# Nanobody variants against a DUF1292 domain-containing protein

Target, a DUF1292 domain-containing protein: MIRYGDEAWAELKFTKFAYKIEKRDNQWVDVYLTVETAEATPLPLDIIDFKIMVICTHEGHPIQLVTLDEDCDCEYQLTEWEKDQINAFIRSAEINEAIKTKASLVE

Starting nanobody (numbered sequentially, not by an antibody scheme): DVQLVESGGGLVQAGGSLRLSCAASGFTSSSKGMYWGRQAPGKGREWVSGINDSGSFTAYASSVKGRFTISRDNAKNTLYLQMNNLKPEDTALYYCARVNVRSPNSDYWGQGTQVTVSS

Structure prediction before any mutation:
């Protein structure tokens, strides 16, 4: 992840995702991810409670990724490789079906 | 102020093509997912196509897949929709939008550009 004003940054390798799916409205589903990272790529030490919110269409298309710390916007930005790892997880068959199932529940 | 200004709409015959543009200002568009929606007369809003912040992932409604192509130029803060093989049922007000991460019913919207497809 990259933060404004930092001279150095490291890319995170995600080793595990846990998720919670919430229907936002008639257009969007939010997927809250908690992550485990590889030992060689730890989370920045100033992060307290890291999550990634993935805003998806009802058909499971990941459109926006938001980094959170303690449920507030995080100043760290994801790299393209980090986004690719998250998008691959969201698009996996099991997770994508779980998103569609949640989206089809009564509003 | 966030501003989204659509252009490129018009009257076209069925089978024709149009390219819509959305000029964005008041935010760095490269940090935001964006999408195109449309509203036909007497109908609700329909999601058409979306694109992530870098443009590496695109998505389409089944009704337009294979005919429409979404793209973005982050250096110009501009979103595009290439519409090919247009059909009368594509007639609608087309608008670009930015996902609002904080307020589920408050996405930022443009004014829209009218697309009319005659048979």
């Amino acid at each position: 992840m990259i933060r404004y004003g930092d001279e150095a940054w490291a890319e995170l390798k995600f080793t595990k995702f846990a998720y919670k799916i919430e229907k936002r409205d008639n257009q969007w589903v939010d997927v809250y991810l908690t992550v485990e990272t590889a030992e060689a790529t730890p989370l920045p030490l100033d992060i307290i409670d890291f999550k990634i919110m993935v805003i998806c269409t009802h058909e499971g298309h990941p459109i926006q990724l938001v980094t959170l710390d303690e449920d507030c916007d995080c100043e760290y930005q994801l790299t393209e490789w980090e986004k690719d790892q998250i998008n691959a997880f969201i698009r996996s068959a099991e997770i994508n079906e779980a998103i569609k199932t949640k989206a089809s529940l009564v509003e | 102020d966030v501003q989204l200004v659509e252009s490129g709409g018009g009257l076209v015959q069925a089978g024709g093509s149009l390219r819509l543009s959305c000029a964005a200002s008041g935010f760095t568009s490269s940090s935001k997912g964006m999408y195109w929606g449309r509203q036909a007369p007497g109908k609700g809003r329909e999601w058409v196509s979306g694109i992530n912040d870098s443009g590496s992932f695109t998505a389409y409604a089944s009704s337009v897949k294979g005919r429409f192509t979404i793209s973005r130029d982050n250096a110009k803060n501009t979103l595009y929709l290439q519409m090919n093989n247009l059909k009368p049922e594509d007639t609608a007000l087309y608008y670009c939008a930015r996902v609002n991460v904080r307020s589920p019913n408050s996405d930022y919207w443009g004014q829209g550009t009218q697309v009319t497809v005659s048979s």

Every structure and binding outcome here came from computation, not from experiment.

1. K32H replaced the binder's Lys32, a CDR1 residue that only grazed the target's Gln64. The K32H variant showed far better predicted binding and became the parent sequence, on which the next variant was built. His32 made the same marginal contact, so the contacts did not explain the gain.

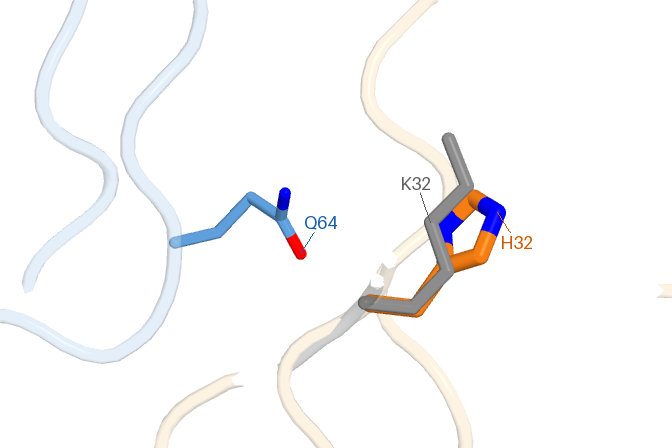
K32H beside target Gln64, with the old side chain gray, the new one orange and the target blue. Here and below, any dashes link polar atoms that lie close in one sampled model; the text counts only contacts that most of the models share.

2. S54R changed Ser54 in CDR2, which hydrogen-bonded to Glu80 on a target helix. Once S54R was introduced, the modelled interaction weakened greatly, and the parent sequence was kept. Arg54 packed against Glu80 and formed a salt bridge with it, but also lay near the target's positive Lys83, while binder Asn105 lost a backbone hydrogen bond to target Asp25. Added bulk and charge repulsion probably outweighed the salt bridge.

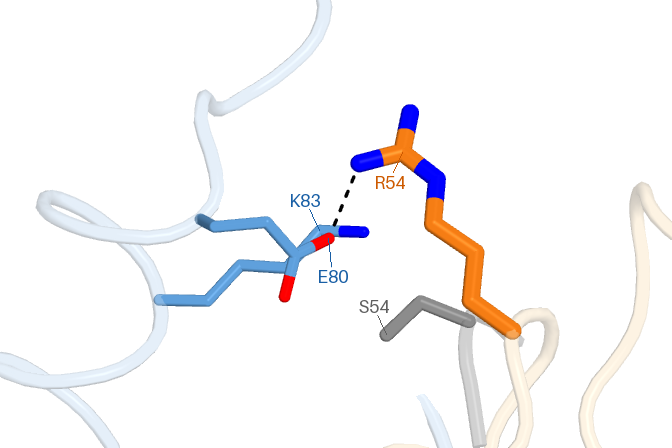
S54R with target Glu80 and Lys83.

3. G33N added a side chain to Gly33 in CDR1, whose backbone hydrogen-bonded to Gln64 on a target strand. The predicted verdict on G33N was much worse binding, and it was dropped. Asn33 hydrogen-bonded to Gln64 and to the backbone of target Ile63, but the backbone bonds from binder positions 31 and 33 to Gln64 disappeared. Glycine seemed to allow a close approach that a side chain disturbed.

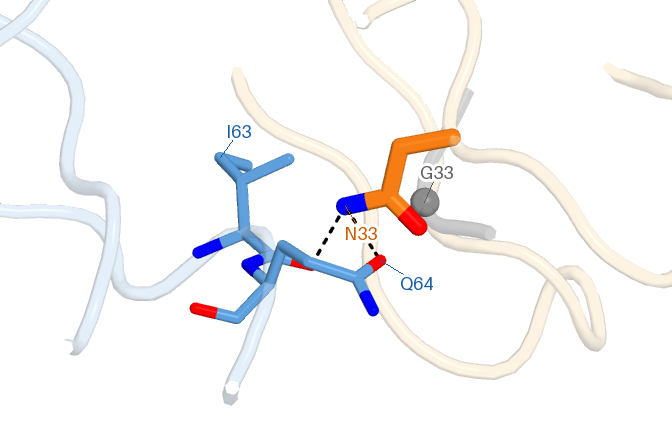
G33N with target Ile63 and Gln64.

4. Y35E replaced Tyr35 in CDR1, which lay against the target's Gln27 and Trp28 and hydrogen-bonded to Gln27. In this model, Y35E appeared to leave the nanobody far worse at binding, so tyrosine stayed. Glu35 scarcely reached Trp28, and binder residues Ser31, Ser54 and Val101 lost contacts with target Gln64, Glu80 and Ile55, respectively. A charged carboxylate was probably a poor replacement for an aromatic ring against tryptophan.

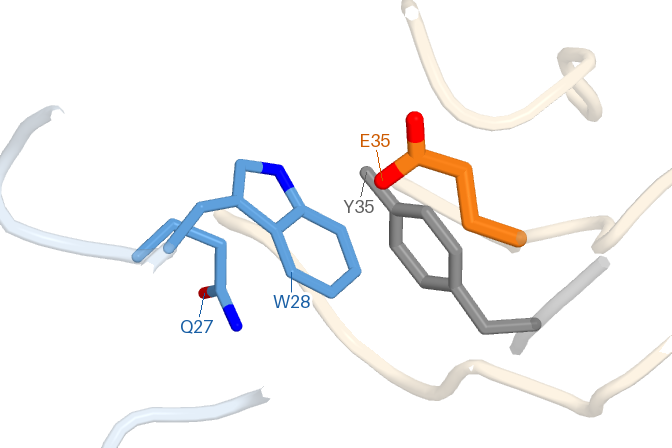
Y35E with target Gln27 and Trp28.

5. S56I altered Ser56 in CDR2, another hydrogen-bond partner of the target's Glu80. For S56I, the model expected binding to fall sharply, and the substitution was set aside. Ile56 held no stable contact with the target. Binder Phe57 also came away from target His61, and binder Asn105 lost its bond to target Asp25. The likely cause was removal of the hydroxyl, since an isoleucine side chain cannot hydrogen-bond to a carboxylate.

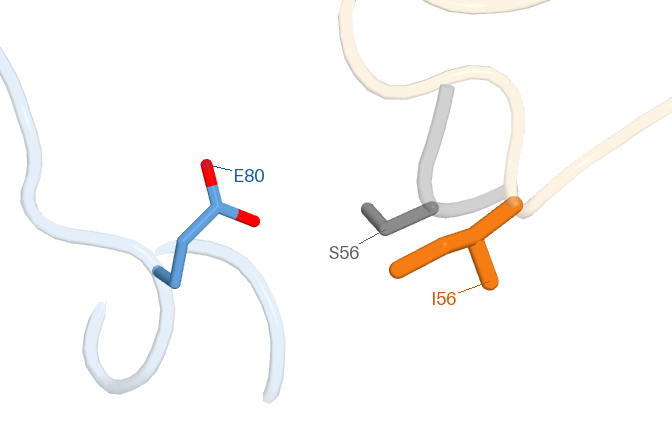
S56I with target Glu80.

6. S103Q lengthened Ser103 in CDR3, which only brushed the target's Arg24. The upshot was that the S103Q variant was predicted to bind better, and it became the parent sequence. Gln103 remained just as peripheral. Elsewhere, binder Val99 gained packing against target Gln64, and binder Asp107 came near the similarly charged target Asp25. A small adjustment of CDR3 may have helped, but no direct contact of the glutamine accounted for the result.

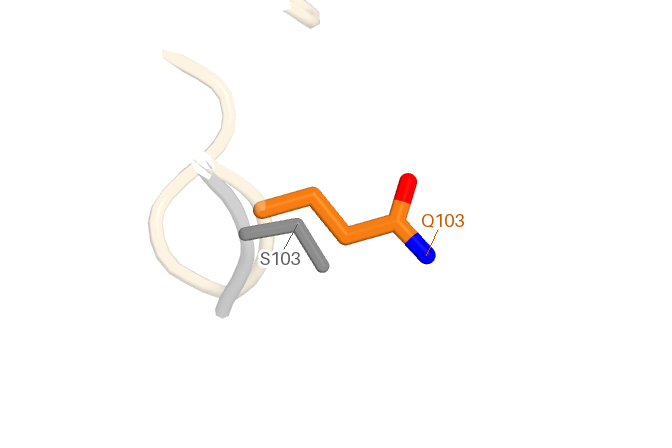
S103Q, with no target residue close enough to be drawn.

7. F57Y and V101I were made together. Phe57 in CDR2 rested on the target's His61, Pro62 and Arg91. Val101 in CDR3 sat against target strand residues Ile55, Gln64 and Val66, with a backbone hydrogen bond to target Arg24. The double variant showed better predicted binding, and both substitutions entered the parent sequence. Tyr57 kept the ring's packing and added hydrogen bonds to His61 and Arg91, while Ile101 kept all of valine's contacts. The new hydroxyl, fuller hydrophobic packing or both could have been responsible, as neither substitution was tested alone.

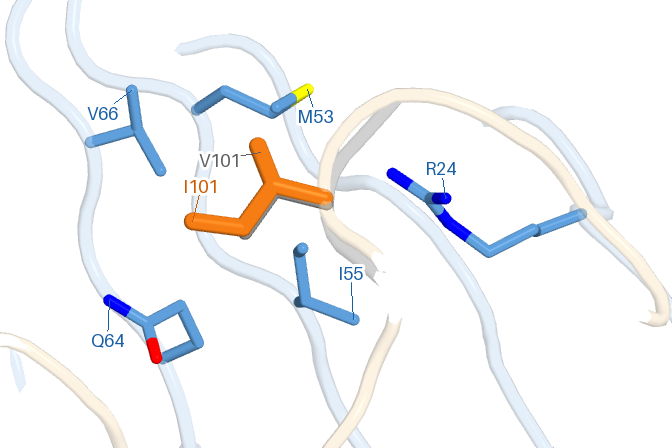
V101I with target Arg24, Met53, Ile55, Gln64 and Val66.

8. H32L exchanged the binder's His32, which was in faint contact with the target's Gln64. With H32L introduced, the computed interaction weakened, and histidine was retained. Leu32 touched Gln64 just as lightly, and no other contact changed. Histidine thus ranked above both lysine and leucine, for reasons the interface contacts did not reveal.

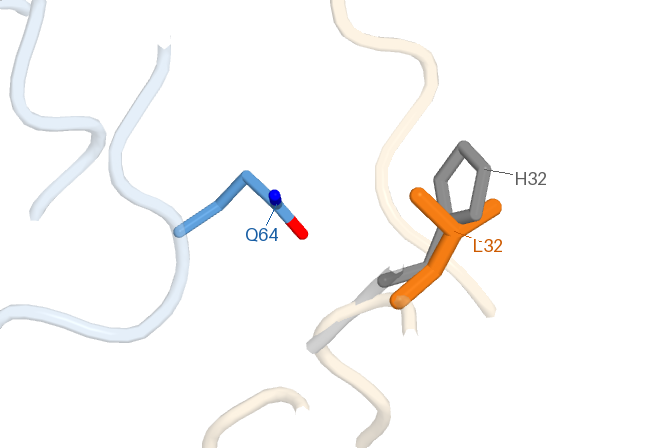
H32L with target Gln64.

9. A59S and R102H changed Ala59 in CDR2, which leaned on the target's His61, and Arg102 in CDR3, which in the parent sequence only skimmed target Arg24 and Asp73. The computed verdict on the pair was worse binding, and neither was carried forward. Ser59 still met His61, and His102 hydrogen-bonded to Asp73. However, binder Tyr57 lost its packing against His61 and its hydrogen bonds to His61 and Arg91 of the target. That disruption may have cost more than the new bond supplied, though it could not be assigned to either substitution.

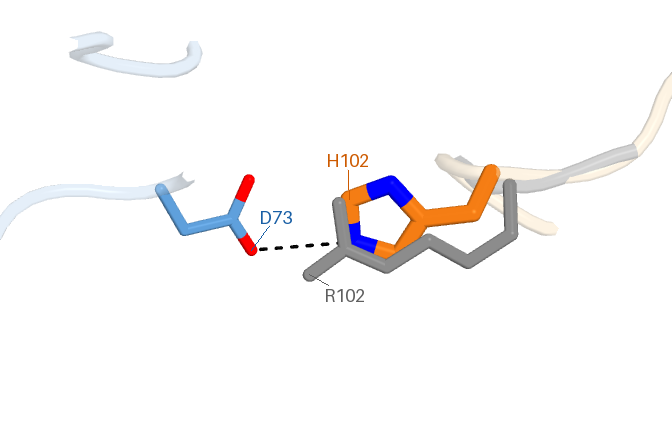
R102H with target Asp73.

10. G50D placed an acidic side chain at Gly50 in CDR2, which had minimal contact with the target's Ile63. In the model, G50D appeared to make the nanobody a much poorer binder, and glycine stayed. Asp50 and binder Tyr35 both packed against Ile63, but binder Tyr57 lost its hydrogen bond to target His61, and binder Val99 left target Gln64. Burying a charge beside a hydrophobic side chain was probably costly, and crowding may have contributed.

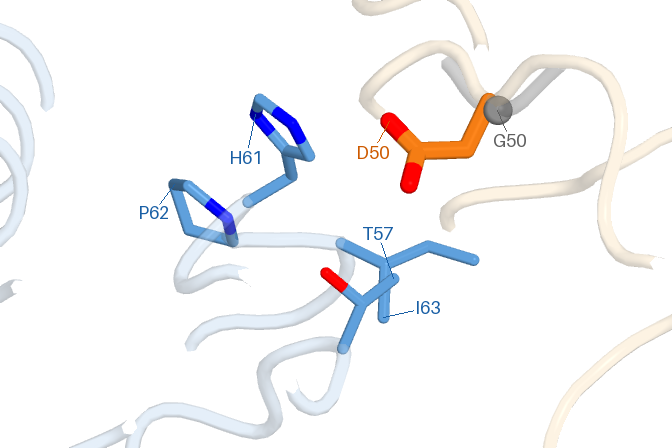
G50D with target Thr57, His61, Pro62 and Ile63.

11. D107S replaced Asp107 in CDR3, which hydrogen-bonded to the target's Trp28 while lying near its negatively charged Asp25. For D107S, binding was expected to fall, and the parent sequence stood. Ser107 made no lasting target contact. Binder Tyr57 and Val99 gained packing against target Ile63, but Tyr57 lost target Arg91 and binder Ile101 lost target Ile55. The bond to Trp28 seemed to be worth more than relief from the nearby like charge.

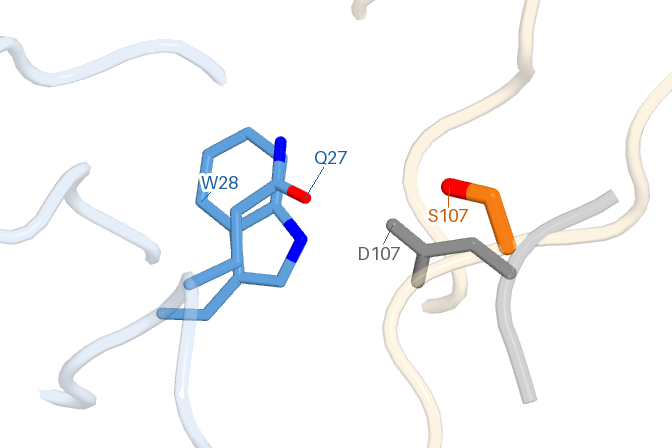
D107S with target Gln27 and Trp28.

12. V99I enlarged Val99 in CDR3, which nestled against the target's Trp28, Ile55 and Gln64. As it turned out, the V99I variant was predicted to bind about as well as the parent sequence, which was kept. Ile99 retained Trp28 and Ile55 and traded Gln64 for target Ile63, while binder Tyr57 lost its hydrogen bond to target Arg91. This largely hydrophobic patch apparently accepted either branched side chain.

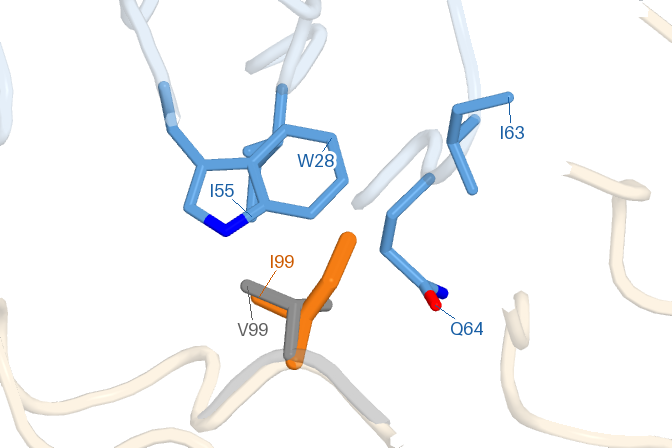
V99I with target Trp28, Ile55, Ile63 and Gln64.

13. G33D put aspartate in place of the binder's Gly33, a backbone hydrogen-bond partner of the target's Gln64. The G33D variant showed far poorer modelled binding and was discarded. Asp33 pressed against target Ile63 and Gln64, but the backbone bonds from binder positions 31 and 33 were lost, as were the contacts of binder Tyr57 with target His61. New packing by binder Trp47 and Asn105 did not compensate. As with asparagine, there seemed to be too little room for a side chain.

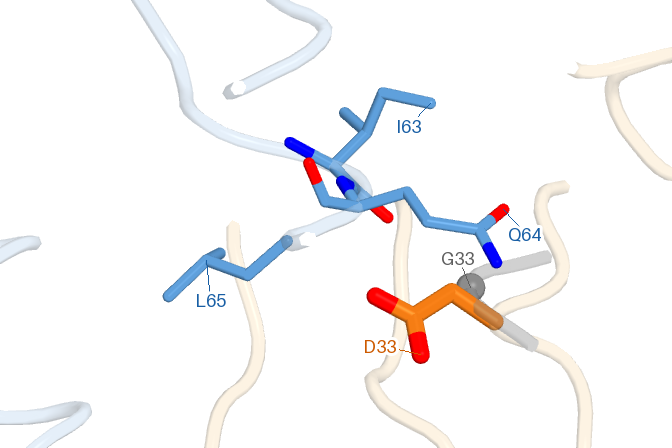
G33D with target Ile63, Gln64 and Leu65.

14. D107G removed the side chain of the binder's Asp107, which bonded to target Trp28 and sat close to target Asp25. Once D107G was in place, the predicted interaction weakened, so aspartate remained. Gly107 had no persistent target contact, and the wider changes matched those of D107S: packing was gained at target Ile63 and lost at target Arg91 and Ile55. The agreement suggested that the bond to Trp28 helped hold the binder in position.

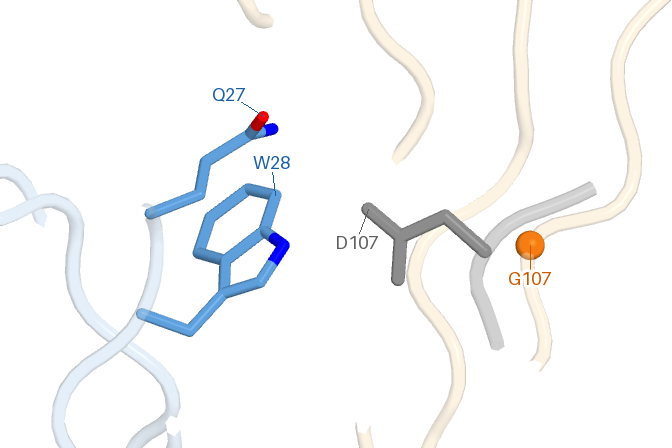
D107G with target Gln27 and Trp28.

15. Y35F took the hydroxyl off the binder's Tyr35, which in the current parent sequence lay against target Gln27 and Trp28 without a hydrogen bond. The predicted verdict on Y35F was steady binding, and the parent sequence was unchanged. Phe35 kept Trp28 but not Gln27, while binder Asp107 gained packing against Trp28 and was no longer close to target Asp25. Taken with Y35E, this implied that the ring mattered more than the hydroxyl.

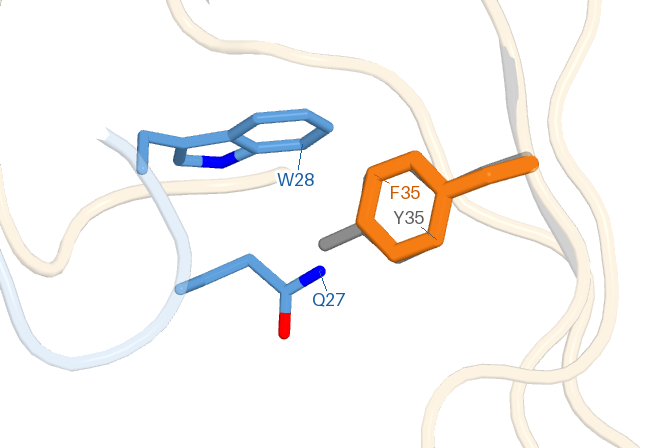
Y35F with target Gln27 and Trp28.

16. G33N and N105G changed two binder residues that hydrogen-bonded through their backbones, Gly33 to target Gln64 and Asn105 in CDR3 to target Asp25. In this model, the pair appeared to leave the nanobody far worse at binding, and neither was adopted. Gly105 preserved the bond to Asp25. Asn33 bonded to the backbone of target Ile63, but both CDR1 backbone bonds to Gln64 vanished, and binder Tyr57 lost target His61. G33N probably explained most of the drop, given its effect alone in an earlier parent sequence; N105G was not tested separately.

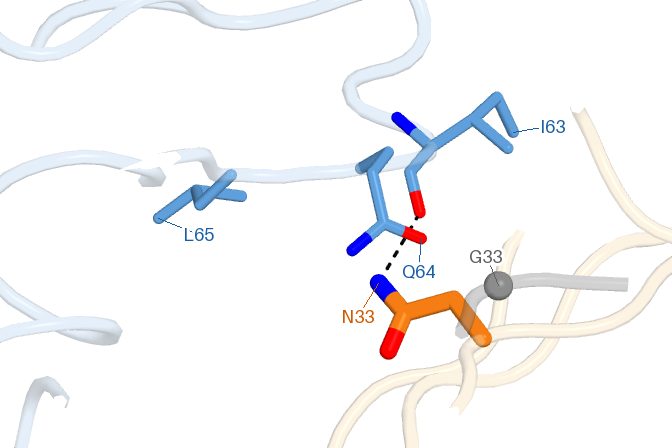
G33N with target Ile63, Gln64 and Leu65.

17. S31K put a long, positive side chain at Ser31 in CDR1, whose backbone hydrogen-bonded to the target's Gln64. For S31K, the model expected binding to hold, and serine was kept. Lys31 made the same bond, with no changes elsewhere. Because the contact ran through the backbone, the identity of the side chain probably mattered little.

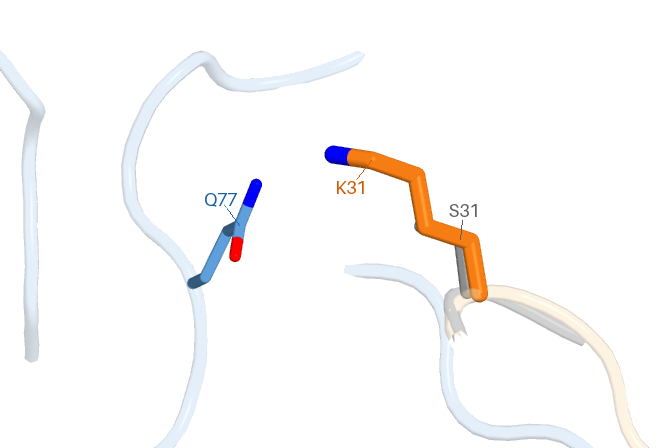
S31K with target Gln77.

18. S54Y introduced an aromatic ring at the binder's Ser54, which hydrogen-bonded to target Glu80. The result was that the S54Y variant was predicted to bind worse, and it was not retained. Tyr54 lay along the target's Glu80 and Lys83 and hydrogen-bonded to its Asp84 and the Glu80 backbone, but binder Ser56 lost its own bond to Glu80. As with arginine, binder Asp53 was no longer near Glu80, suggesting that a large residue shifted CDR2 against the helix.

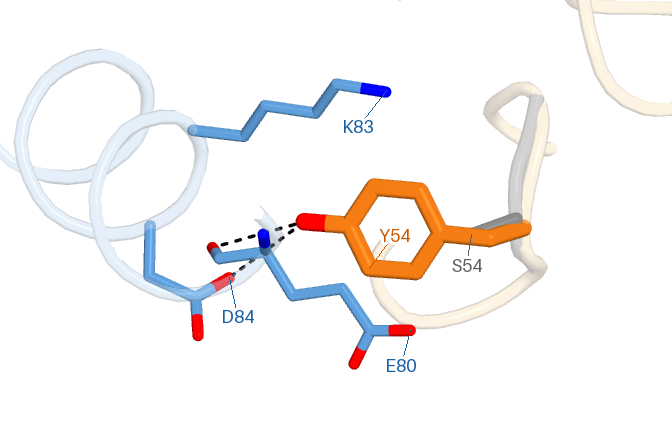
S54Y with target Glu80, Lys83 and Asp84.

The best design was variant 7, which carried K32H, F57Y, V101I and S103Q. It was predicted to bind far better than the starting nanobody, and its interface was modelled with confidence.

Its sequence: DVQLVESGGGLVQAGGSLRLSCAASGFTSSSHGMYWGRQAPGKGREWVSGINDSGSYTAYASSVKGRFTISRDNAKNTLYLQMNNLKPEDTALYYCARVNIRQPNSDYWGQGTQVTVSS

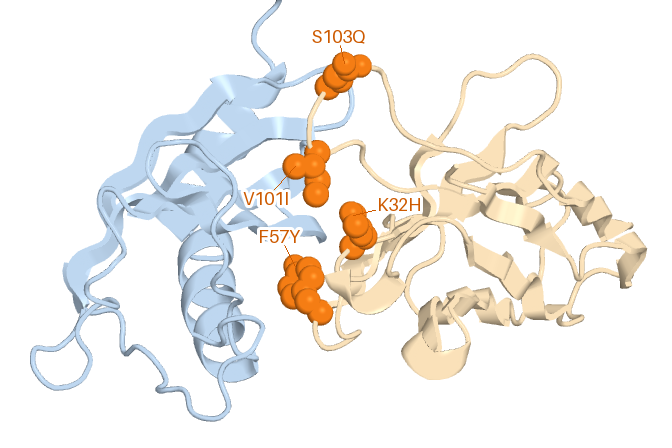
The whole final complex, with the target pale blue, the binder pale orange and the side chains changed by K32H, F57Y, V101I and S103Q as orange spheres.

Against the target's strands, the predictions favored hydrophobic packing and close backbone contact. That meant tyrosine or phenylalanine at binder position 35 against target Trp28, valine or isoleucine at 99, and Ile101 over target Ile55 and Val66. Binder positions 31 and 33 held target Gln64 through backbone bonds, CDR3 did likewise with target Arg24 and Asp25, and binder Asp107 hydrogen-bonded to Trp28.

In CDR2, they favored small serines at 54 and 56 facing target Glu80, beside a salt bridge from binder Asp53 to target Lys83. Binder Tyr57 spanned target His61, Pro62 and Arg91, although its benefit was seen only together with Ile101. The binder's His32 and Gln103 were also preferred, despite having little direct contact.

The predictions argued against adding side chains at binder Gly33 or Gly50, bulk at 54, a hydrophobic residue at 56 or an acid at 35, and against trimming Asp107. New contacts generally did not improve predicted binding when they displaced existing hydrogen bonds.